User: The target is the basement membrane proteoglycan UNC-52 from Caenorhabditis elegans.

Target sequence: KDRLMFAGDAEGVTISDIEERTIDRNTPFSFFKTGYLTFDGTTDGVAKYWRLPQRFLGDKVTAYGGKMEFEIEFSGSGHHSSEPMVVLKGNQNILVHRVRNQEHVLRSDSPVRITVETYETNYEQLNGAAATREDLLMVLADLDAFLIRATHVAHQTSTSLGDVSWEIAVDRYTPDGLALEVEQ

Starting antibody Fv: VH: QVQLQQWGAGLLKPSETLSLTCAVYGGTFHNLYWTWFRQPPGKGLEWIGEIYHRGSTNYNPSLRGRVSISVDTSKKQFSLKLRSVNAADTAVYYCARGSYYQWFDSWGQGTLVTVSS VL: EIVLTQSPGTLSLSPGERATLSCRASQSVTWSYLAWYQQTPGQAPRLLIKGASHRATGIPDRFSGSGSGTDFTLTISRLEPEDFVVYFCQQYSWTPYTFGPGTKVDIK

Modelled complex:
Amino acid sequence: KDRLMFAGDAEGVTISDIEERTIDRNTPFSFFKTGYLTFDGTTDGVAKYWRLPQRFLGDKVTAYGGKMEFEIEFSGSGHHSSEPMVVLKGNQNILVHRVRNQEHVLRSDSPVRITVETYETNYEQLNGAAATREDLLMVLADLDAFLIRATHVAHQTSTSLGDVSWEIAVDRYTPDGLALEVEQ
Amino acid sequence: QVQLQQWGAGLLKPSETLSLTCAVYGGTFHNLYWTWFRQPPGKGLEWIGEIYHRGSTNYNPSLRGRVSISVDTSKKQFSLKLRSVNAADTAVYYCARGSYYQWFDSWGQGTLVTVSS
Amino acid sequence: EIVLTQSPGTLSLSPGERATLSCRASQSVTWSYLAWYQQTPGQAPRLLIKGASHRATGIPDRFSGSGSGTDFTLTISRLEPEDFVVYFCQQYSWTPYTFGPGTKVDIK
Repeated sequence: KDRLMFAGDAEGVTISDIEERTIDRNTPFSFFKTGYLTFDGTTDGVAKYWRLPQRFLGDKVTAYGGKMEFEIEFSGSGHHSSEPMVVLKGNQNILVHRVRNQEHVLRSDSPVRITVETYETNYEQLNGAAATREDLLMVLADLDAFLIRATHVAHQTSTSLGDVSWEIAVDRYTPDGLALEVEQ
Repeated sequence: QVQLQQWGAGLLKPSETLSLTCAVYGGTFHNLYWTWFRQPPGKGLEWIGEIYHRGSTNYNPSLRGRVSISVDTSKKQFSLKLRSVNAADTAVYYCARGSYYQWFDSWGQGTLVTVSS
Repeated sequence: EIVLTQSPGTLSLSPGERATLSCRASQSVTWSYLAWYQQTPGQAPRLLIKGASHRATGIPDRFSGSGSGTDFTLTISRLEPEDFVVYFCQQYSWTPYTFGPGTKVDIK
């Protein structure tokens, strides 16, 4: 189980765009909210992501069947972002998680805990096509990037990330008894 | 291929409780949203509600208060109860398999439920 | 609640012809979360298209979908005898998930 607690330290998290280019290099993070990493930089209209550190990357096949969780909070107004909430890149493939009903789930100044179980049914390809188990296992086998959305609304003034965890599978089999194998 | 097979009583009197069960064969049961629909004769489909395999539910507000959906993961089954039925509840009822993103790729065979007056 | 309307209500065509079916949403369908189903009388719906344009597994390539925002289209490039049935659109961006009233494709 990998975890980020943000006890006064960013723990290797950076801000990037979806192509992993570092953004806002000169704006420091703040930690005044206990357990949160906060970015108070001025919104410049560019979609931004929290980029998770190396220990969340590499061979993560054993995370299949587990779950990732994190808390988000933002201040701002306007239309909700059309960007995915989670972006996983690996083996030259990209899978995303989009939060259904996001306009009801994500509200200004209201922290929310996001849970995404590590199964293909919770992911799509970037173009919106459904993910297969093979797609997800390929991405997890050599995970190159793990991004969490940081810009949630058009006129955002601050964004925070908290209590990030990724549990590996507590059972090496899926909940329906299937092994970690490609089904034909 | 996943297959859904449903059963339950098809003829009810007003005020009775509709009860249907759907069994899932040949596929993954966990991490999916098990869903009920209905279709009045000659009309469109209405989403009744869903249950995640771990038990959380979400219902159509038009039926909230009368509907409950339950799941038995050990039997790979999920059930619909609709209380206090009336003639407007006459429809073909379907169970279906949904992803998190709620497109429905597998459906039960349908059960016609008629509420007599 | 997102209301879906479909046009035309009935589309009369011959085998081999191209069918174009429209679905309009009362508000924007986020991420184009719009599915199309085929329903033969007395049978359960069959998923054809998801995400506005992505064919479901096993669906022939004569079926295609397009559109975004509030306007969506199902196209059947060449009608086969089995295609003369009813087609429904369904949105899944916003609960309650809703269906259109259907378009019947009738043999001329």

Advisor: However plausible they seem, the structures and binding effects that follow are predictions, not measurements.

User: Numbering each chain sequentially, would swapping heavy Gln102 to Met change binding?

Advisor: Yes, predicted binding is far weaker. This CDR-H3 glutamine only grazes target Arg100, yet with methionine the antibody has no reliable placement. So light a contact does not explain the loss. The starting design remains the parent, the best so far.

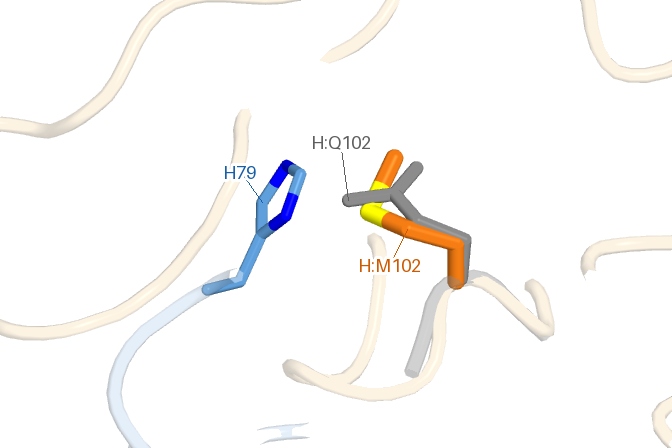
Heavy Gln102 to Met near target His79, with the old binder overlaid on the new pose, the old side chain gray, the new orange and the target blue. In every panel, a dashed line is a polar contact in that particular model; only those that persist from model to model count as bonds in the text.

User: Is heavy Leu32 to Phe a downgrade from the parent?

Advisor: No, it is predicted to be a lateral move. Both side chains rest against Thr121 in a target helix, so a ring alone seems to add little at this CDR-H1 position. Elsewhere, hydrogen bonds to target Glu183 appear, while heavy Asn31 loses its bond to target Thr121. Leucine stays.

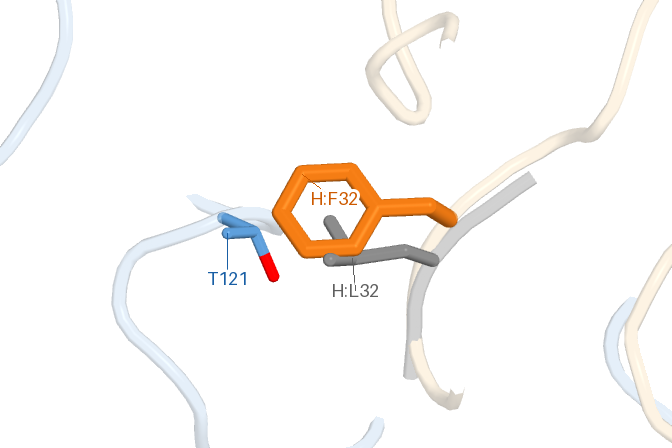
Heavy Leu32 to Phe beside target Thr121.

User: Does the heavy Leu32 to His variant bind less or more avidly?

Advisor: About equally, as modelled. The more polar histidine only brushes target Thr121, which suggests that leucine's packing there contributes little. The parent stands.

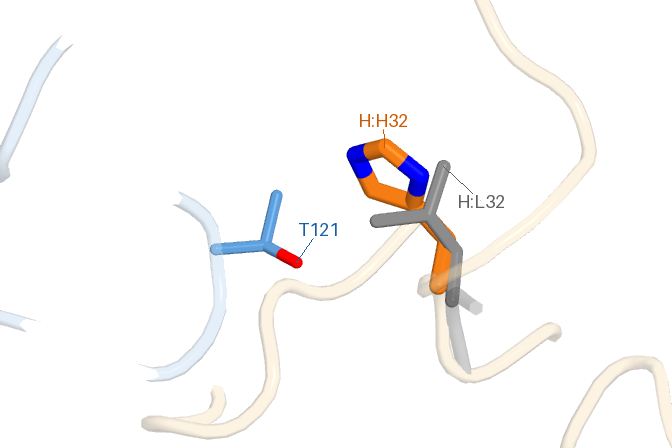
Heavy Leu32 to His beside target Thr121.

User: Would light His54 to Met make any difference?

Advisor: No, essentially none is predicted. In CDR-L2, methionine keeps the packing against target loop residues Gly128 and Ala129 but loses the hydrogen bond to the Asn127 backbone. That bond may be dispensable, or offset by new contacts from heavy Phe29 and His30. Histidine stays.

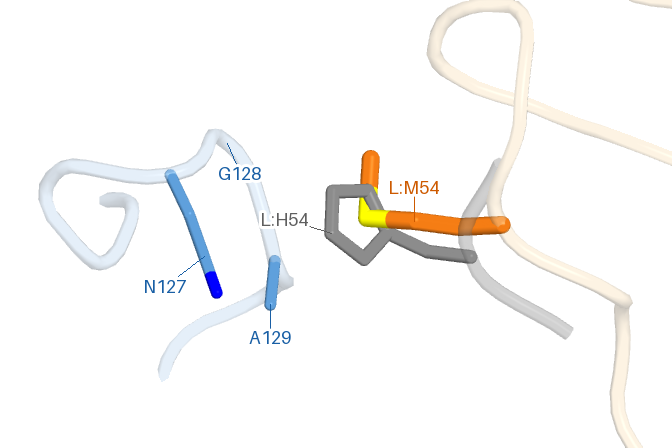
Light His54 to Met with target Asn127, Gly128 and Ala129.

User: Should heavy Leu32 to Tyr count as a downgrade?

Advisor: No, it is a predicted upgrade and becomes the parent. Tyrosine lies against target Thr121 as leucine does, and heavy His30 gains packing with target Tyr119. Since phenylalanine gives no benefit, the hydroxyl may matter, though the contacts do not show how.

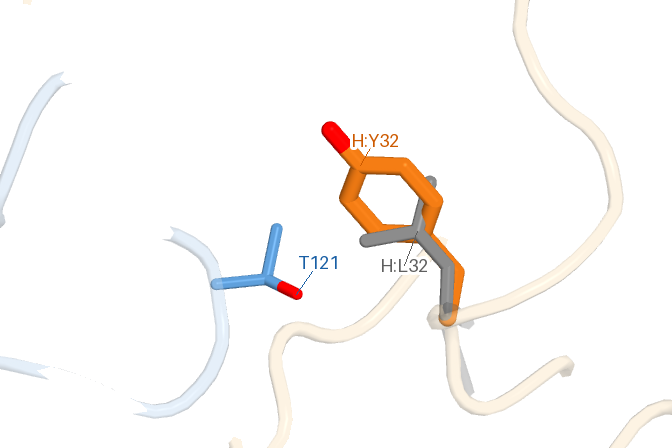
Heavy Leu32 to Tyr beside target Thr121.

User: With heavy Asn31 to Gly and light Trp94 to Tyr, is binding weaker or stronger?

Advisor: Slightly stronger, by prediction, and both swaps carry forward. In CDR-H1, glycine gives up packing against target Tyr119 but keeps the backbone hydrogen bond to Thr121, which needs no side chain. Heavy His53 now meets that tyrosine.

In CDR-L3, tryptophan lies against target Glu103 and His104. Tyrosine loses the histidine contact but adds a hydrogen bond to the glutamate, a good partner for a hydroxyl. Neither swap can take the credit alone.

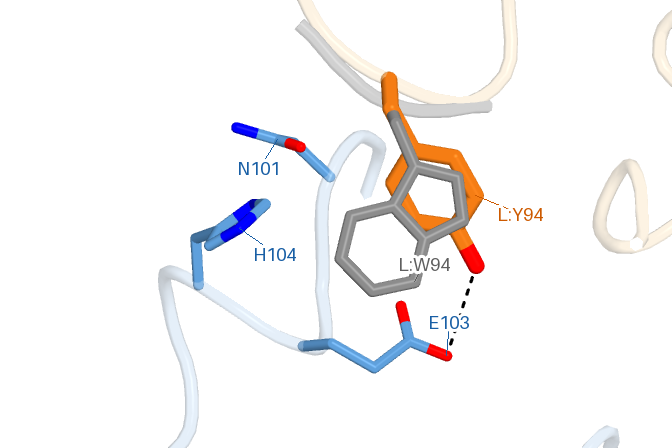
Light Trp94 to Tyr with target Asn101, Glu103 and His104.

User: Would heavy Gly31 to Asn with light Tyr33 to Gly alter binding?

Advisor: Yes, it is expected to be far weaker, with no dependable pose, so the parent stands. Light Tyr33, in CDR-L1, packs against and hydrogen-bonds to target Glu124, and glycine removes the side chain responsible. That is the likelier cause, since earlier parents accommodate heavy Asn31.

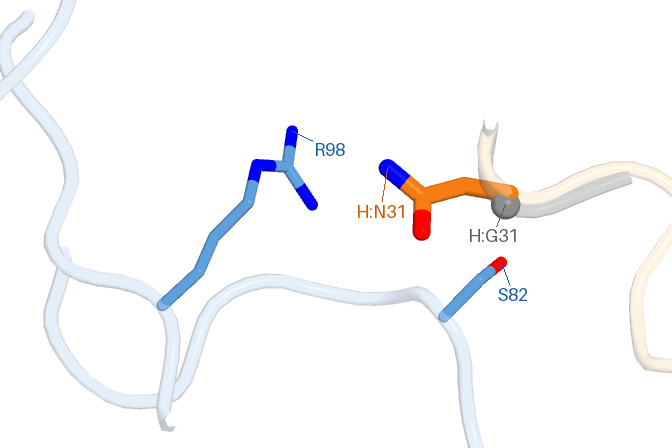
Heavy Gly31 to Asn, with the old binder overlaid on the new pose near target Ser82 and Arg98.

User: Is a step combining heavy Tyr101 to Arg, light Trp31 to Tyr and light Lys50 to Phe a downgrade?

Advisor: Yes, a large predicted downgrade, and it is dropped. In the parent, heavy Tyr101 of CDR-H3 nestles among target Arg98, Asn122, Tyr123 and Glu124 and bonds to the backbone there. Light Trp31 of CDR-L1 covers target Ser82, Arg98, Val99 and Gln102, while light Lys50, in the framework, hardly reaches target Ala130.

A positive charge beside target Arg98 and a smaller ring replacing tryptophan could both hurt, but the new pose is uncertain and the effects cannot be separated.

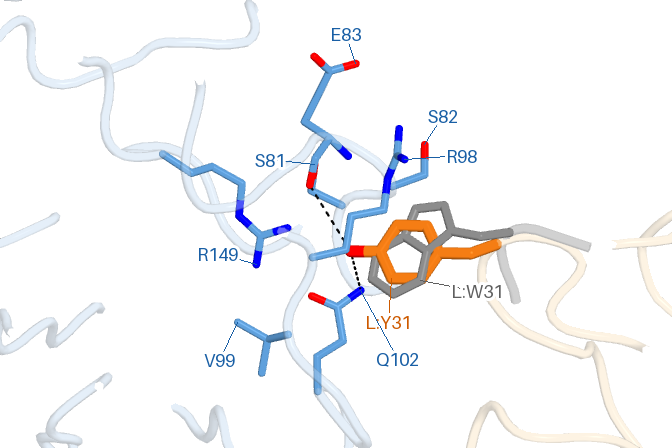
Light Trp31 to Tyr with target Ser82, Arg98, Val99 and Gln102.

User: Does a variant with heavy Gly31 to Asn and heavy Tyr100 to Trp bind less or more avidly?

Advisor: Far less avidly, as computed, and neither swap is kept. Heavy Tyr100 of CDR-H3 fits against target His97, Arg100 and Asn122, while its backbone bonds to Arg100 and Thr121. Tryptophan may be too bulky for that fit, though there is no trustworthy pose to confirm it.

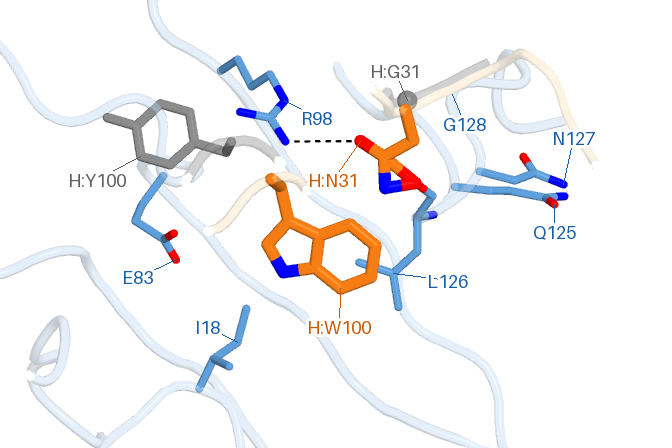
Heavy Tyr100 to Trp and Gly31 to Asn, with the old binder overlaid on the new pose near target Glu83, Arg98 and Leu126.

User: Would heavy Thr28 to Glu with heavy Gln102 to Glu bind any differently?

Advisor: Yes, more weakly in the prediction, so both are dropped. In CDR-H1, heavy Thr28 hydrogen-bonds to target Arg133, whereas glutamate finds no lasting partner. Heavy Glu102 turns a faint contact with target Arg100 into a salt bridge. Heavy Glu50 already pairs with that arginine, so another acid may not repay the cost of shedding its water, but either swap could be responsible.

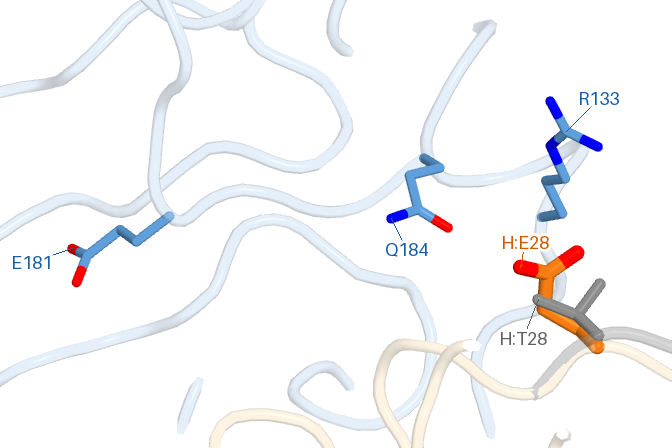
Heavy Thr28 to Glu with target Arg133, Glu181 and Gln184.

User: Should heavy Gly31 to Asn with heavy Tyr101 to Lys be considered a downgrade?

Advisor: Yes, a severe one is predicted, with no settled binding position. Lysine lacks the ring that lies against target Arg98, Tyr123 and Glu124, and may be repelled by the arginine. That seems more damaging than restoring asparagine. The parent is unchanged.

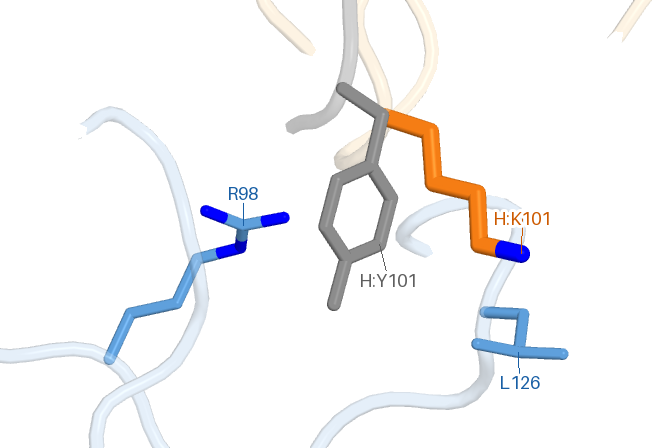
Heavy Tyr101 to Lys, with the old binder overlaid on the new pose near target Arg98 and Leu126.

User: With heavy His30 to Glu, heavy Ser99 to Arg and light Lys50 to Tyr, is binding looser or tighter?

Advisor: Tighter, as modelled, and this becomes the parent. In CDR-H3, serine only skims target Thr121, while the longer arginine packs against it and hydrogen-bonds to the backbone of Glu120 and Ala131. Light Tyr50 replaces a glancing contact with packing against target Ala129 and Ala130 and a bond to the Ala130 backbone. In CDR-H1, heavy Glu30 keeps histidine's contact with target Tyr119 but not Glu181.

Reaching the target's backbone plausibly helps, though no swap is tested alone.

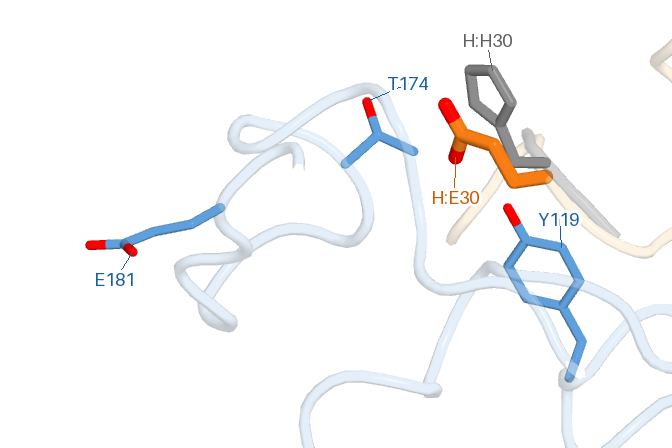
Heavy His30 to Glu with target Tyr119, Thr174 and Glu181.

User: Would Glu30 to His, Arg99 to Ser and Gln102 to Lys, all heavy, change binding?

Advisor: Yes, predicted binding is far weaker, with no reliable pose, so none is kept. The reversions remove arginine's bonds to the target backbone, but earlier parents dock without them. Suspicion therefore falls on lysine, which would put a positive charge near target Arg100. Neutral methionine also fares badly here, so charge is probably not the whole explanation.

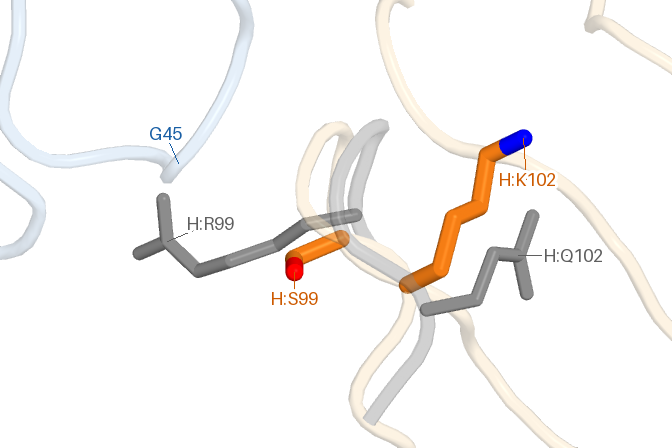
Heavy Arg99 to Ser and Gln102 to Lys, with the old binder overlaid on the new pose near target Gly45.

User: Is heavy Tyr100 to Ser with light Trp31 to Ser a downgrade?

Advisor: Yes, a large one by prediction, and the step is dropped. Heavy Ser100 keeps its backbone bonds to target Arg100 and Thr121 but loses the packing against His97 and Arg100. Light Ser31 offers just a hydrogen bond to target Arg98 in place of tryptophan's broad coverage and bond to the Ser82 backbone. Small polar groups apparently cannot replace both aromatic surfaces.

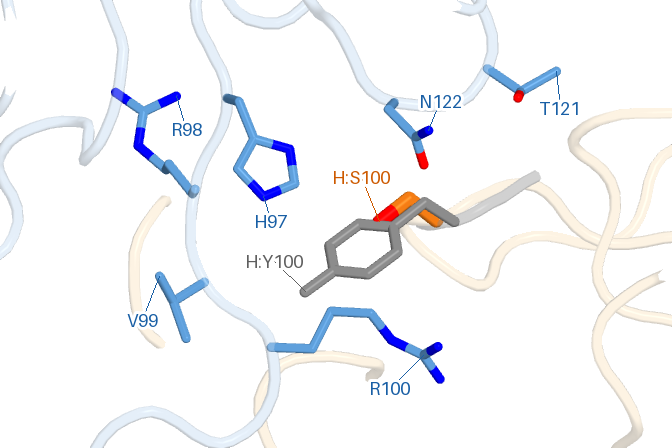
Heavy Tyr100 to Ser with target His97, Arg100, Thr121 and Asn122.

User: Does a variant with heavy Tyr32 to Thr and heavy Tyr101 to Glu bind less or more avidly?

Advisor: Far less avidly, as computed, and its pose is uncertain. Threonine removes the ring resting on target Thr121. In the parent, heavy Tyr101 bonds to target His97 and the Arg98 backbone and lies against Glu124, which could repel an incoming glutamate. Both swaps may contribute, and neither is kept.

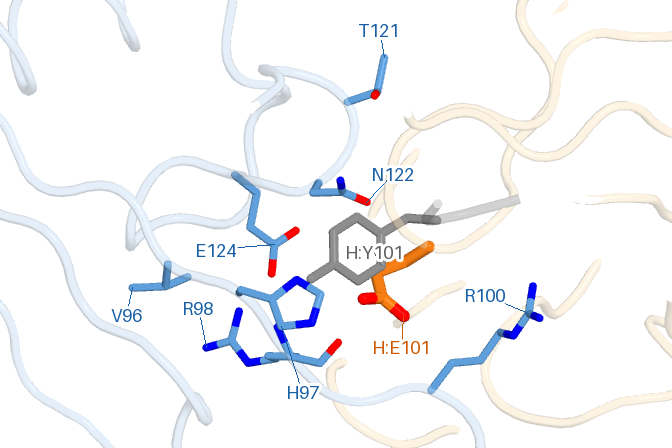
Heavy Tyr101 to Glu with target His97, Arg98, Asn122 and Glu124.

User: Which design is best overall?

Advisor: The one with heavy Glu30, Gly31, Tyr32 and Arg99 and light Tyr50 and Tyr94. It is predicted to bind far better than the start, with a confidently modelled interface.

Its sequence: VH: QVQLQQWGAGLLKPSETLSLTCAVYGGTFEGYYWTWFRQPPGKGLEWIGEIYHRGSTNYNPSLRGRVSISVDTSKKQFSLKLRSVNAADTAVYYCARGRYYQWFDSWGQGTLVTVSS VL: EIVLTQSPGTLSLSPGERATLSCRASQSVTWSYLAWYQQTPGQAPRLLIYGASHRATGIPDRFSGSGSGTDFTLTISRLEPEDFVVYFCQQYSYTPYTFGPGTKVDIK

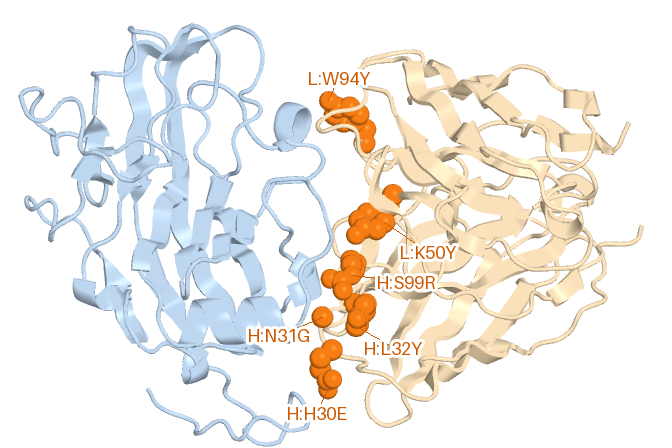
The final complex, with the target pale blue, the binder pale orange and side chains that differ from the start as orange spheres.

User: What does this target want from a binder?

Advisor: The predictions favor an aromatic core: heavy Tyr100 and Tyr101 and light Trp31 around target His97 to Arg100, with light Tyr33 on target Glu124. Complementary charges flank it, heavy Glu50 meeting target Arg100 and heavy Arg54 meeting target Glu117, though neither is varied here.

Around that core, they favor tyrosine at heavy 32, the only gain traced to a single swap. In combinations, they also favor long hydrogen-bond donors: heavy Arg99 and light Tyr50 reaching the target backbone, and light Tyr94 reaching target Glu103.

They argue against shrinking the core aromatics, enlarging heavy Tyr100 or putting either charge at heavy 101, although that evidence comes from combined swaps. They also favor keeping heavy Gln102, since every variant that replaces it fares worse despite its faint contact.